# Editing a minibinder against a nicotianamine synthase

The target was a nicotianamine synthase protein from Anaerobranca, possibly a single domain of it.

Target sequence: MDFWDICKTTNFFEKILVKVPLFSILYLLFYKKAVETEWEFAGLLTEDKVLFIGGGAIPYSAIILSNKVKHITVIDNDKKSVNLAKKIINYFRINNITINYENGQYVNPKDYDVIFLPLQAQPKNKILANIKSHCHENTKILMRIPKKAFTKFYTPIKDLAIKNYKEKAVNQLTYNKIIMFYPGDIKNE

Its site was largely hydrophobic. A helical stretch presented Leu22, Phe23, Leu26, Tyr27, Leu29 and Phe30, with Phe13, Phe150 and the loop from Asn171 to Thr174 nearby. The 66-residue minibinder met this surface with helices 1 and 3.

Starting binder: DDETLVELLIEFAEAINNGASKEKIKSIASRIIKKAKEEDDGDDEEVKLLIDHVRYFVFLSLIANE

A model of the two together, with the target as the first chain:
Amino acid sequence: MDFWDICKTTNFFEKILVKVPLFSILYLLFYKKAVETEWEFAGLLTEDKVLFIGGGAIPYSAIILSNKVKHITVIDNDKKSVNLAKKIINYFRINNITINYENGQYVNPKDYDVIFLPLQAQPKNKILANIKSHCHENTKILMRIPKKAFTKFYTPIKDLAIKNYKEKAVNQLTYNKIIMFYPGDIKNE
Amino acid sequence: DDETLVELLIEFAEAINNGASKEKIKSIASRIIKKAKEEDDGDDEEVKLLIDHVRYFVFLSLIANE
Repeated sequence: MDFWDICKTTNFFEKILVKVPLFSILYLLFYKKAVETEWEFAGLLTEDKVLFIGGGAIPYSAIILSNKVKHITVIDNDKKSVNLAKKIINYFRINNITINYENGQYVNPKDYDVIFLPLQAQPKNKILANIKSHCHENTKILMRIPKKAFTKFYTPIKDLAIKNYKEKAVNQLTYNKIIMFYPGDIKNE
Repeated sequence: DDETLVELLIEFAEAINNGASKEKIKSIASRIIKKAKEEDDGDDEEVKLLIDHVRYFVFLSLIANE
């Protein structure tokens, strides 16, 4: 029985809520369907090793995916975010998530099957250059694309050098699309 | 109606994700805030954080629908 099955039973859910901050659970409730759509779209496997670049203080995507893949590494270049994310993972008692203080421009991306770029992964052009230079050609790269109302806060996709990609509508508050591509689809420059 | 805070949080997330009216989203948010304050037994910080994040999601939902 996974966390979400348990959350549907009022008695057990109340016991978990006493121990876990309610605001973090709000994020999981809010994003669960979208993250599962992304999981299905990308065809993630139970043996996959996933890297999240820029997971933030509330790593809700990693938590939702944790029972669907082998291991998840979340990195963030903000120390406060890393420290809070570690505490949240401990509250959920998840054993296959590692949270590291690292910069996406310089992290070694080589040994991952999937690299996940949420909206706040910045600077995207330098992160993509790192991936192009070091990843195996079959690594799946997933990138969330912000809604028009939020594009001023993030690097526009038109400014990124990506030749080809698949896309899926997701319909979330801040983003409406996820794209998938491979290191060979990243242009030189 | 004697709904739990958990039921309200689920209702809130579903309303936003299904594109409910701003009036319905605000109504559910108000019920969450009221219920959270009623159940506060001296740990105001967690209640304050929950309320702040509920208000943040309301704000985002209003922007997203412009």

Nothing was measured; all structures and effects came from structure prediction. Each round edited the best design so far, called the parent.

## Round 1: Ile10→Glu

Ile10→Glu was expected to enhance affinity, and it was carried forward. Both side chains lay against target Leu29 from helix 1, so contacts did not explain the gain. Glutamate may have suited the helix and surrounding water better while still offering its carbon stem for packing.

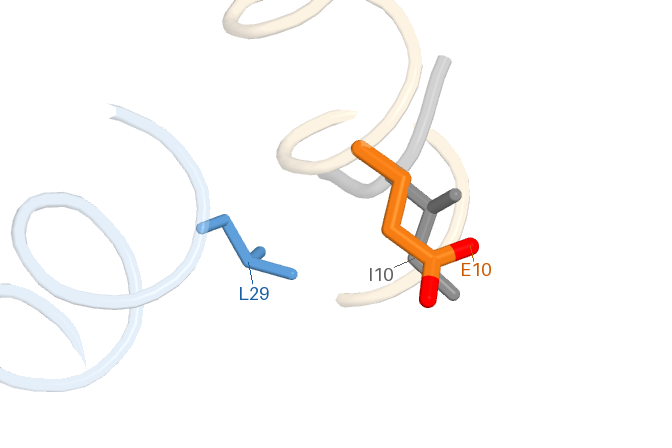
Ile10→Glu beside target Leu29, with the old side chain gray, the new one orange and target residues blue. Here and below, any dashes link polar atoms that lie close in one sampled model; the text goes by what most predictions agree on, which may be fewer bonds.

## Round 2: Leu60→Ala

Predicted binding was reduced by Leu60→Ala. From helix 3, leucine had reached target Phe150, Leu173 and Thr174; alanine, probably too short, kept only Leu173. Binder Ile16 and Ala64 also lost contacts.

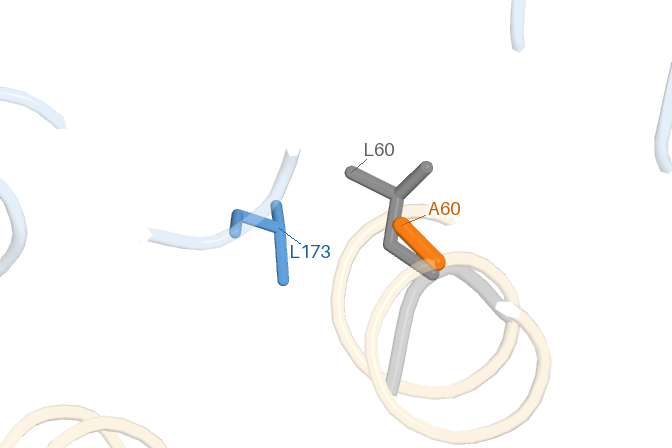
Leu60→Ala near target Leu173, with the old binder laid onto the new pose.

## Round 3: His53→Tyr

His53→Tyr was computed to be unfavorable. The histidine, in helix 3, had packed against target Phe23 and Tyr27 and hydrogen-bonded to the latter. The variant could not be placed confidently, but a longer ring may have spoiled that arrangement.

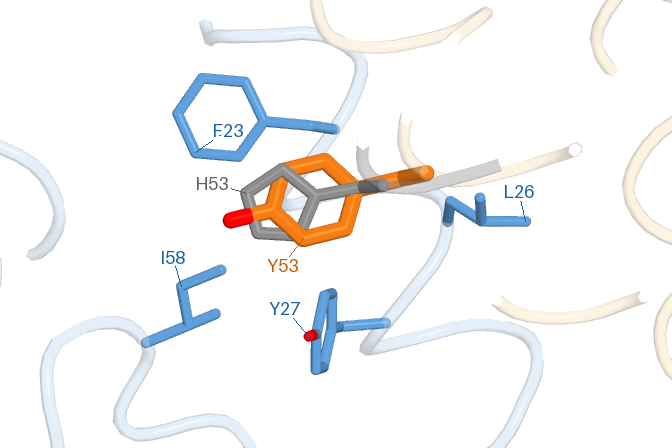
His53→Tyr with target Phe23, Leu26, Tyr27 and Ile58.

## Round 4: Asp40→Tyr

With Asp40→Tyr, predicted binding was essentially unchanged, and the parent stayed. This loop position had made no steady contact, whereas tyrosine reached target Phe13. Binder Glu14 gained a salt bridge to target Lys33, but binder Val6 lost target Leu17 and binder Asn17 lost its backbone hydrogen bond to target Asn171. Gains and losses may have canceled.

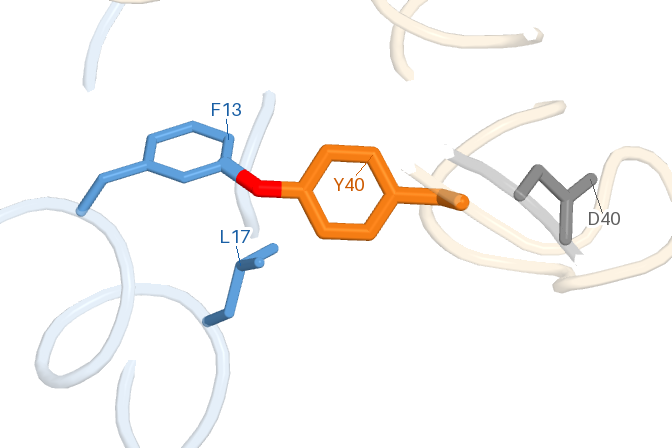
Asp40→Tyr near target Phe13 and Leu17, with the old binder laid onto the new pose.

## Round 5: Ala13→Leu

Ala13→Leu was expected to reduce affinity. The alanine in helix 1 had sat against target Leu29 and Phe30. The variant's pose was uncertain, though a plausible reading was that the spot had room for little more than a methyl group.

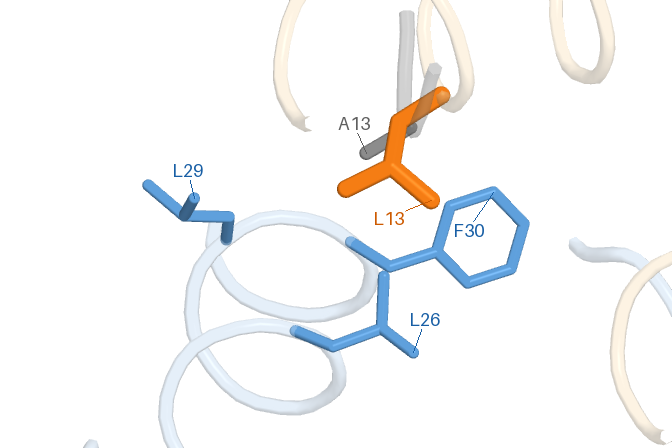
Ala13→Leu with target Leu26, Leu29 and Phe30.

## Round 6: Glu46→Met

Glu46→Met lowered predicted binding. In helix 3, glutamate had touched target Pro21 and hydrogen-bonded to the backbone of target Leu22. Methionine kept Pro21 and added target Phe23 but gave up the bond, suggesting that extra packing could not replace it. Binder Val6 and Asn17 also lost contacts.

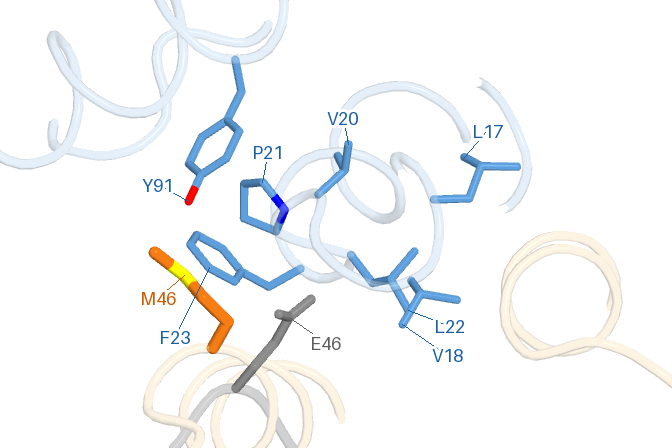
Glu46→Met among target residues including Pro21, Leu22 and Phe23.

## Round 7: Glu10→Lys

Glu10→Lys was computed to be about neutral and was not kept. Lysine gave up the contact with target Leu29 and lay near the like charge of target Lys8, while binder Ala64 lost target Phe150. That reversing the charge mattered so little argued against negative charge as the source of round 1's gain.

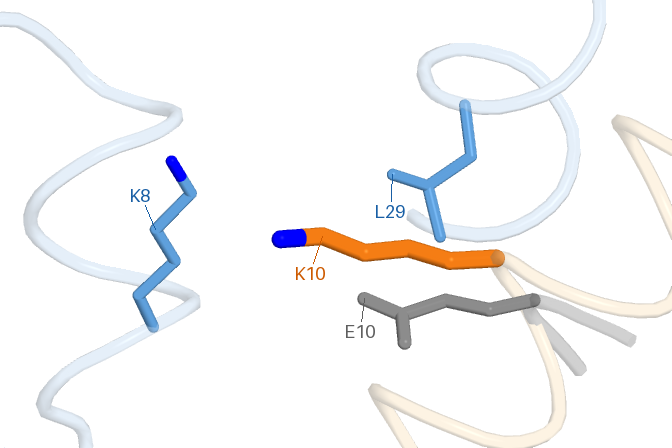
Glu10→Lys with target Lys8 and Leu29.

## Round 8: Asn17→Trp

The computed effect of Asn17→Trp was unfavorable. This helix 1 asparagine had packed against target Phe30 and hydrogen-bonded to its backbone. Tryptophan lost both interactions and rested on target Lys33, Ala34 and Asn171, keeping the backbone bond to Asn171. Although binder Glu14 gained a salt bridge to Lys33, the small amide's fit apparently counted for more.

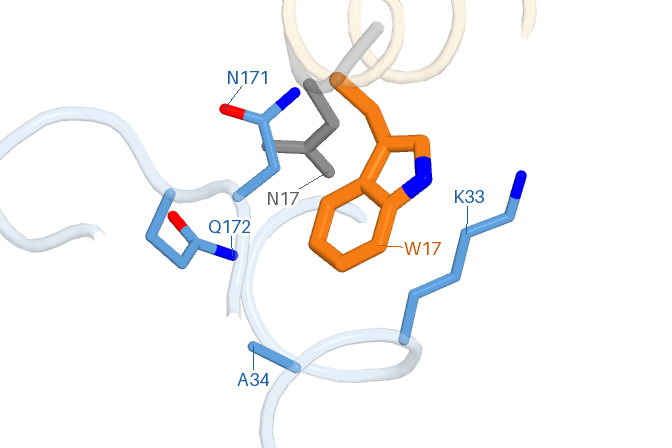
Asn17→Trp near target Lys33, Ala34, Asn171 and Gln172, with the old binder laid onto the new pose.

## Round 9: Phe12→Leu

Predicted binding fell with Phe12→Leu. Phenylalanine had covered target Leu26 from helix 1, and the variant had no reliable placement. Leucine was also hydrophobic, so the ring's size or flat shape probably mattered.

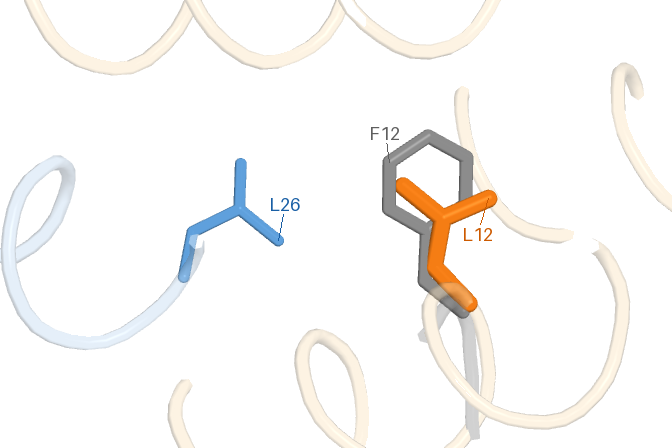
Phe12→Leu near target Leu26, with the variant laid onto the earlier design's pose.

## Round 10: Glu46→Ile

Glu46→Ile was expected to reduce affinity sharply. No trustworthy pose emerged. Like methionine, isoleucine could not replace glutamate's hydrogen bond to the target Leu22 backbone, and its branching close to the main chain may have made the fit poorer still.

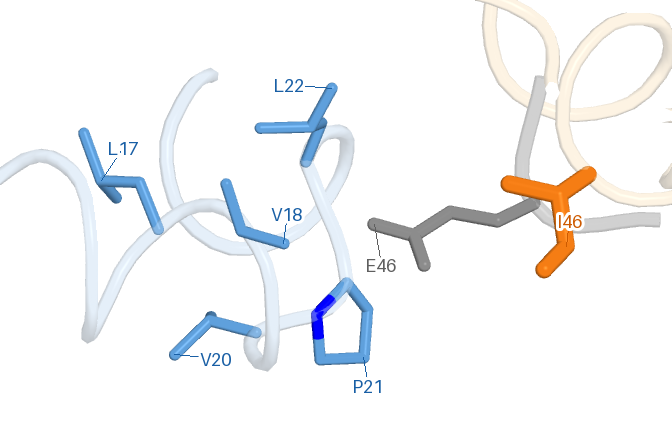
Glu46→Ile near target Val20, Pro21 and Leu22, with the variant laid onto the earlier design's pose.

## Round 11: Leu9→Gln

Leu9→Gln was computed to be strongly unfavorable. The helix 1 leucine had touched target Leu26, and the variant's position was left in doubt. Burying a polar amide against hydrocarbon would probably have cost hydrogen bonds to water with nothing in return.

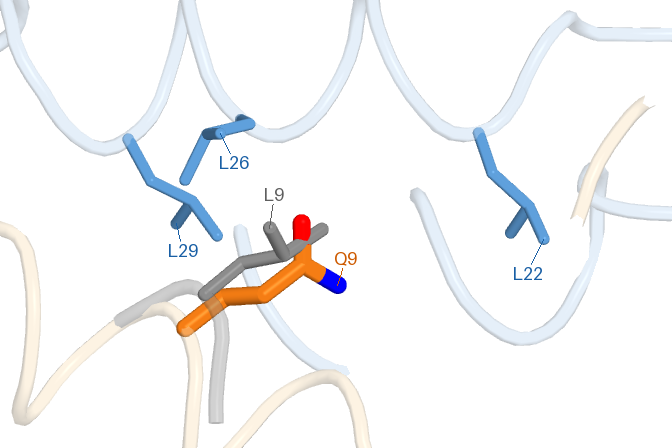
Leu9→Gln with target Leu22, Leu26 and Leu29.

## Round 12: Leu60→Phe

For Leu60→Phe, predicted binding was reduced. Phenylalanine retained leucine's partners, target Phe150, Leu173 and Thr174, but binder Val6, Ile16 and Asn17 all lost contacts. The larger ring may have shifted helix 1. Together with round 2, this suggested a space sized for leucine.

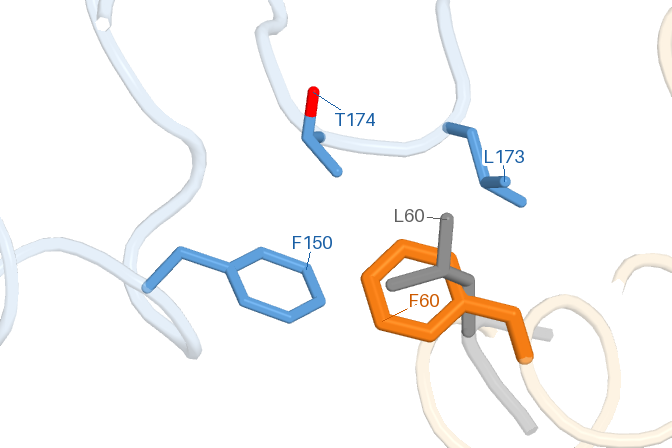
Leu60→Phe with target Phe150, Leu173 and Thr174.

## Round 13: Phe57→His

A large drop in predicted binding followed Phe57→His. From helix 3, phenylalanine had nestled among target Leu26, Tyr27 and Phe30. The variant could not be positioned with confidence; a smaller, polar ring presumably suited this oily cluster poorly.

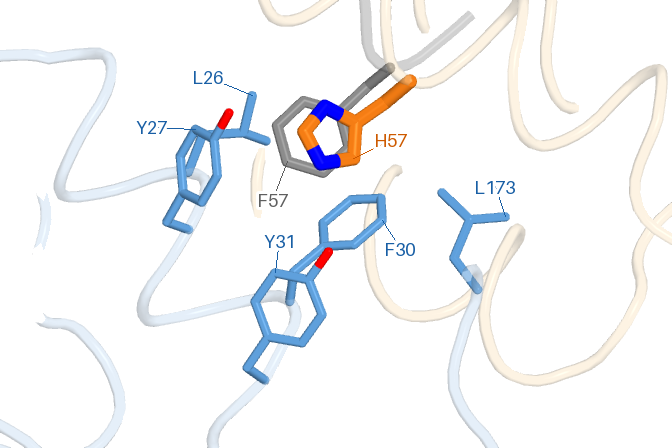
Phe57→His with target Leu26, Tyr27, Phe30, Tyr31 and Leu173.

## Round 14: Phe57→Tyr

Phe57→Tyr was expected to reduce affinity, though less severely than histidine. Its pose was also uncertain. Tyrosine preserved the ring that had met target Leu26, Tyr27 and Phe30, but its hydroxyl may have lacked room or a bonding partner.

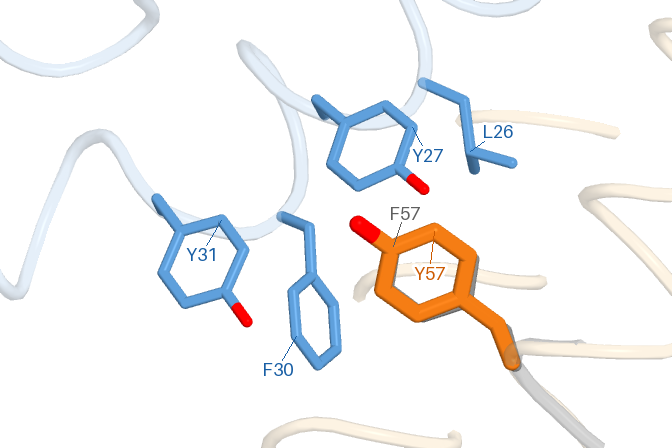
Phe57→Tyr near target Leu26, Tyr27, Phe30 and Tyr31, with the variant laid onto the earlier design's pose.

## Round 15: Ile16→Ala

Ile16→Ala was computed to be strongly favorable, and it joined Glu10 in the new parent. Isoleucine, in helix 1, had touched target Phe30 and Leu173; alanine kept only Phe30. Next door, binder Asn17 traded its backbone bond to target Asn171 for packing against target Gln172. Removing bulk may have let the helix settle more comfortably, despite the lost contact.

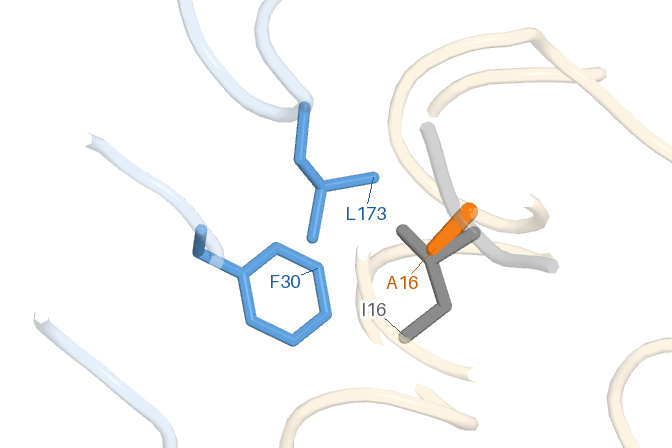
Ile16→Ala with target Phe30 and Leu173.

## Round 16: Phe12→Arg

Predicted binding was greatly reduced by Phe12→Arg. In this parent, the ring had contacted both target Leu26 and Phe30. The variant had no dependable pose, but a charge on this nonpolar patch was probably costlier than the smaller hydrophobe of round 9.

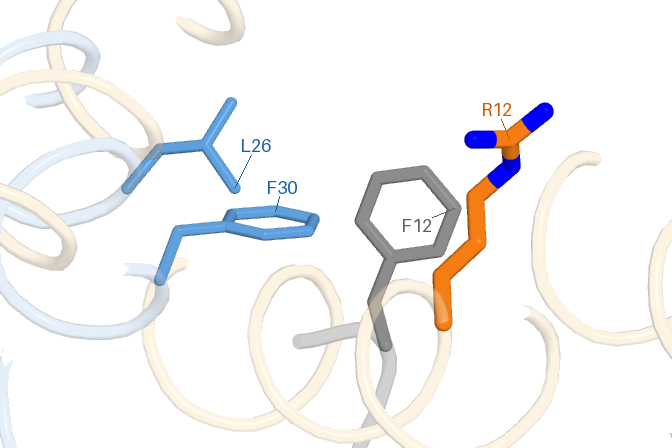
Phe12→Arg near target Leu26 and Phe30, with the variant laid onto the earlier design's pose.

## Round 17: Phe57→Ile

Phe57→Ile proved unfavorable in the computation. Isoleucine held on to target Leu26, Tyr27 and Phe30 but missed target Leu173, which the ring had reached in this parent. The three substitutions here suggested a need for both phenylalanine's reach and its nonpolar character.

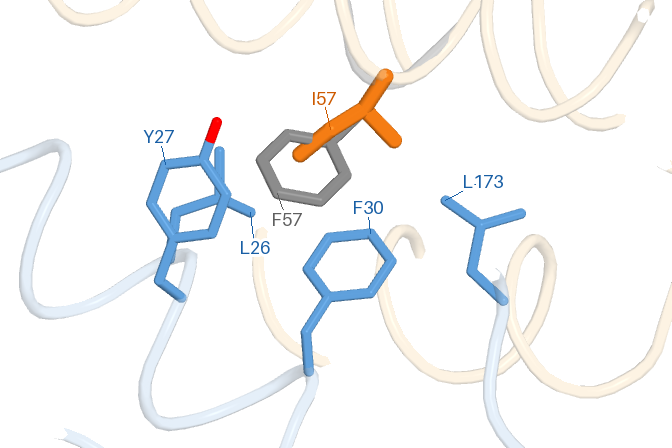
Phe57→Ile with target Leu26, Tyr27, Phe30 and Leu173.

## Round 18: Leu9→Met

With Leu9→Met, predicted binding was improved, and the edit was kept. Leucine had only grazed target Leu26 and Leu29, whereas methionine packed against both and added target Ile25. Its longer, flexible chain seemed to fill the gap without the polarity of glutamine.

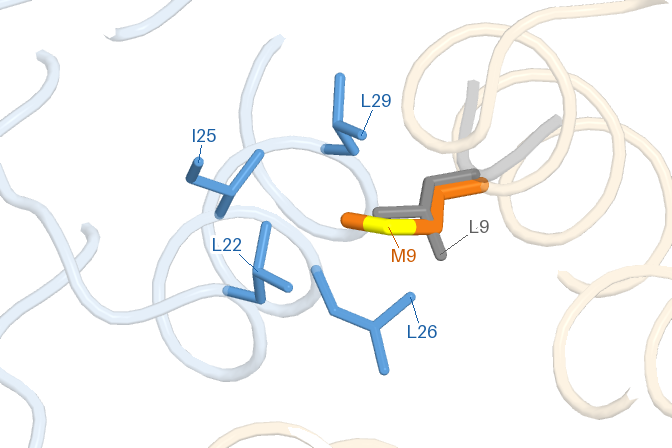
Leu9→Met with target Leu22, Ile25, Leu26 and Leu29.

## The resulting design

The best design carried Leu9→Met/Ile10→Glu/Ile16→Ala, all in helix 1. Its predicted binding was greatly improved over the start, and its interface was modelled with confidence.

Final binder: DDETLVELMEEFAEAANNGASKEKIKSIASRIIKKAKEEDDGDDEEVKLLIDHVRYFVFLSLIANE

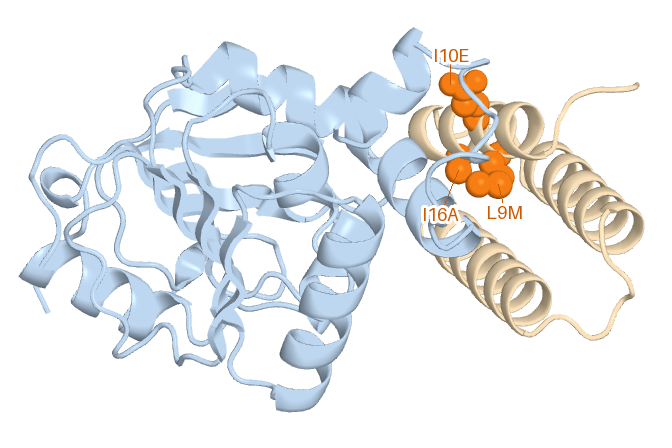
The final complex, with the target pale blue, the binder pale orange and the changed side chains as orange spheres.

## What the predictions favored

The predictions favored nonpolar side chains of well-matched size over the target's Ile25 to Phe30 stretch: a flexible methionine at binder position 9, phenylalanines at 12 and 57, and small alanines at 13 and 16. Binder Leu60, facing target Phe150 and Leu173, outperformed both a smaller and a larger residue.

Around this core, they favored hydrogen-bonding side chains: binder Glu46 to the backbone of target Leu22, binder His53 to target Tyr27, and binder Asn17 to the backbone of target Phe30. Binder position 10 accepted a long side chain of either charge, and an added aromatic contact from loop position 40 brought no net benefit.

The changes to avoid, by these predictions, were polar or charged groups at binder positions 9, 12 and 57, aliphatic replacements for either phenylalanine, bulk at 13 and 16, and trading the hydrogen-bonding residues for larger rings or hydrophobic chains.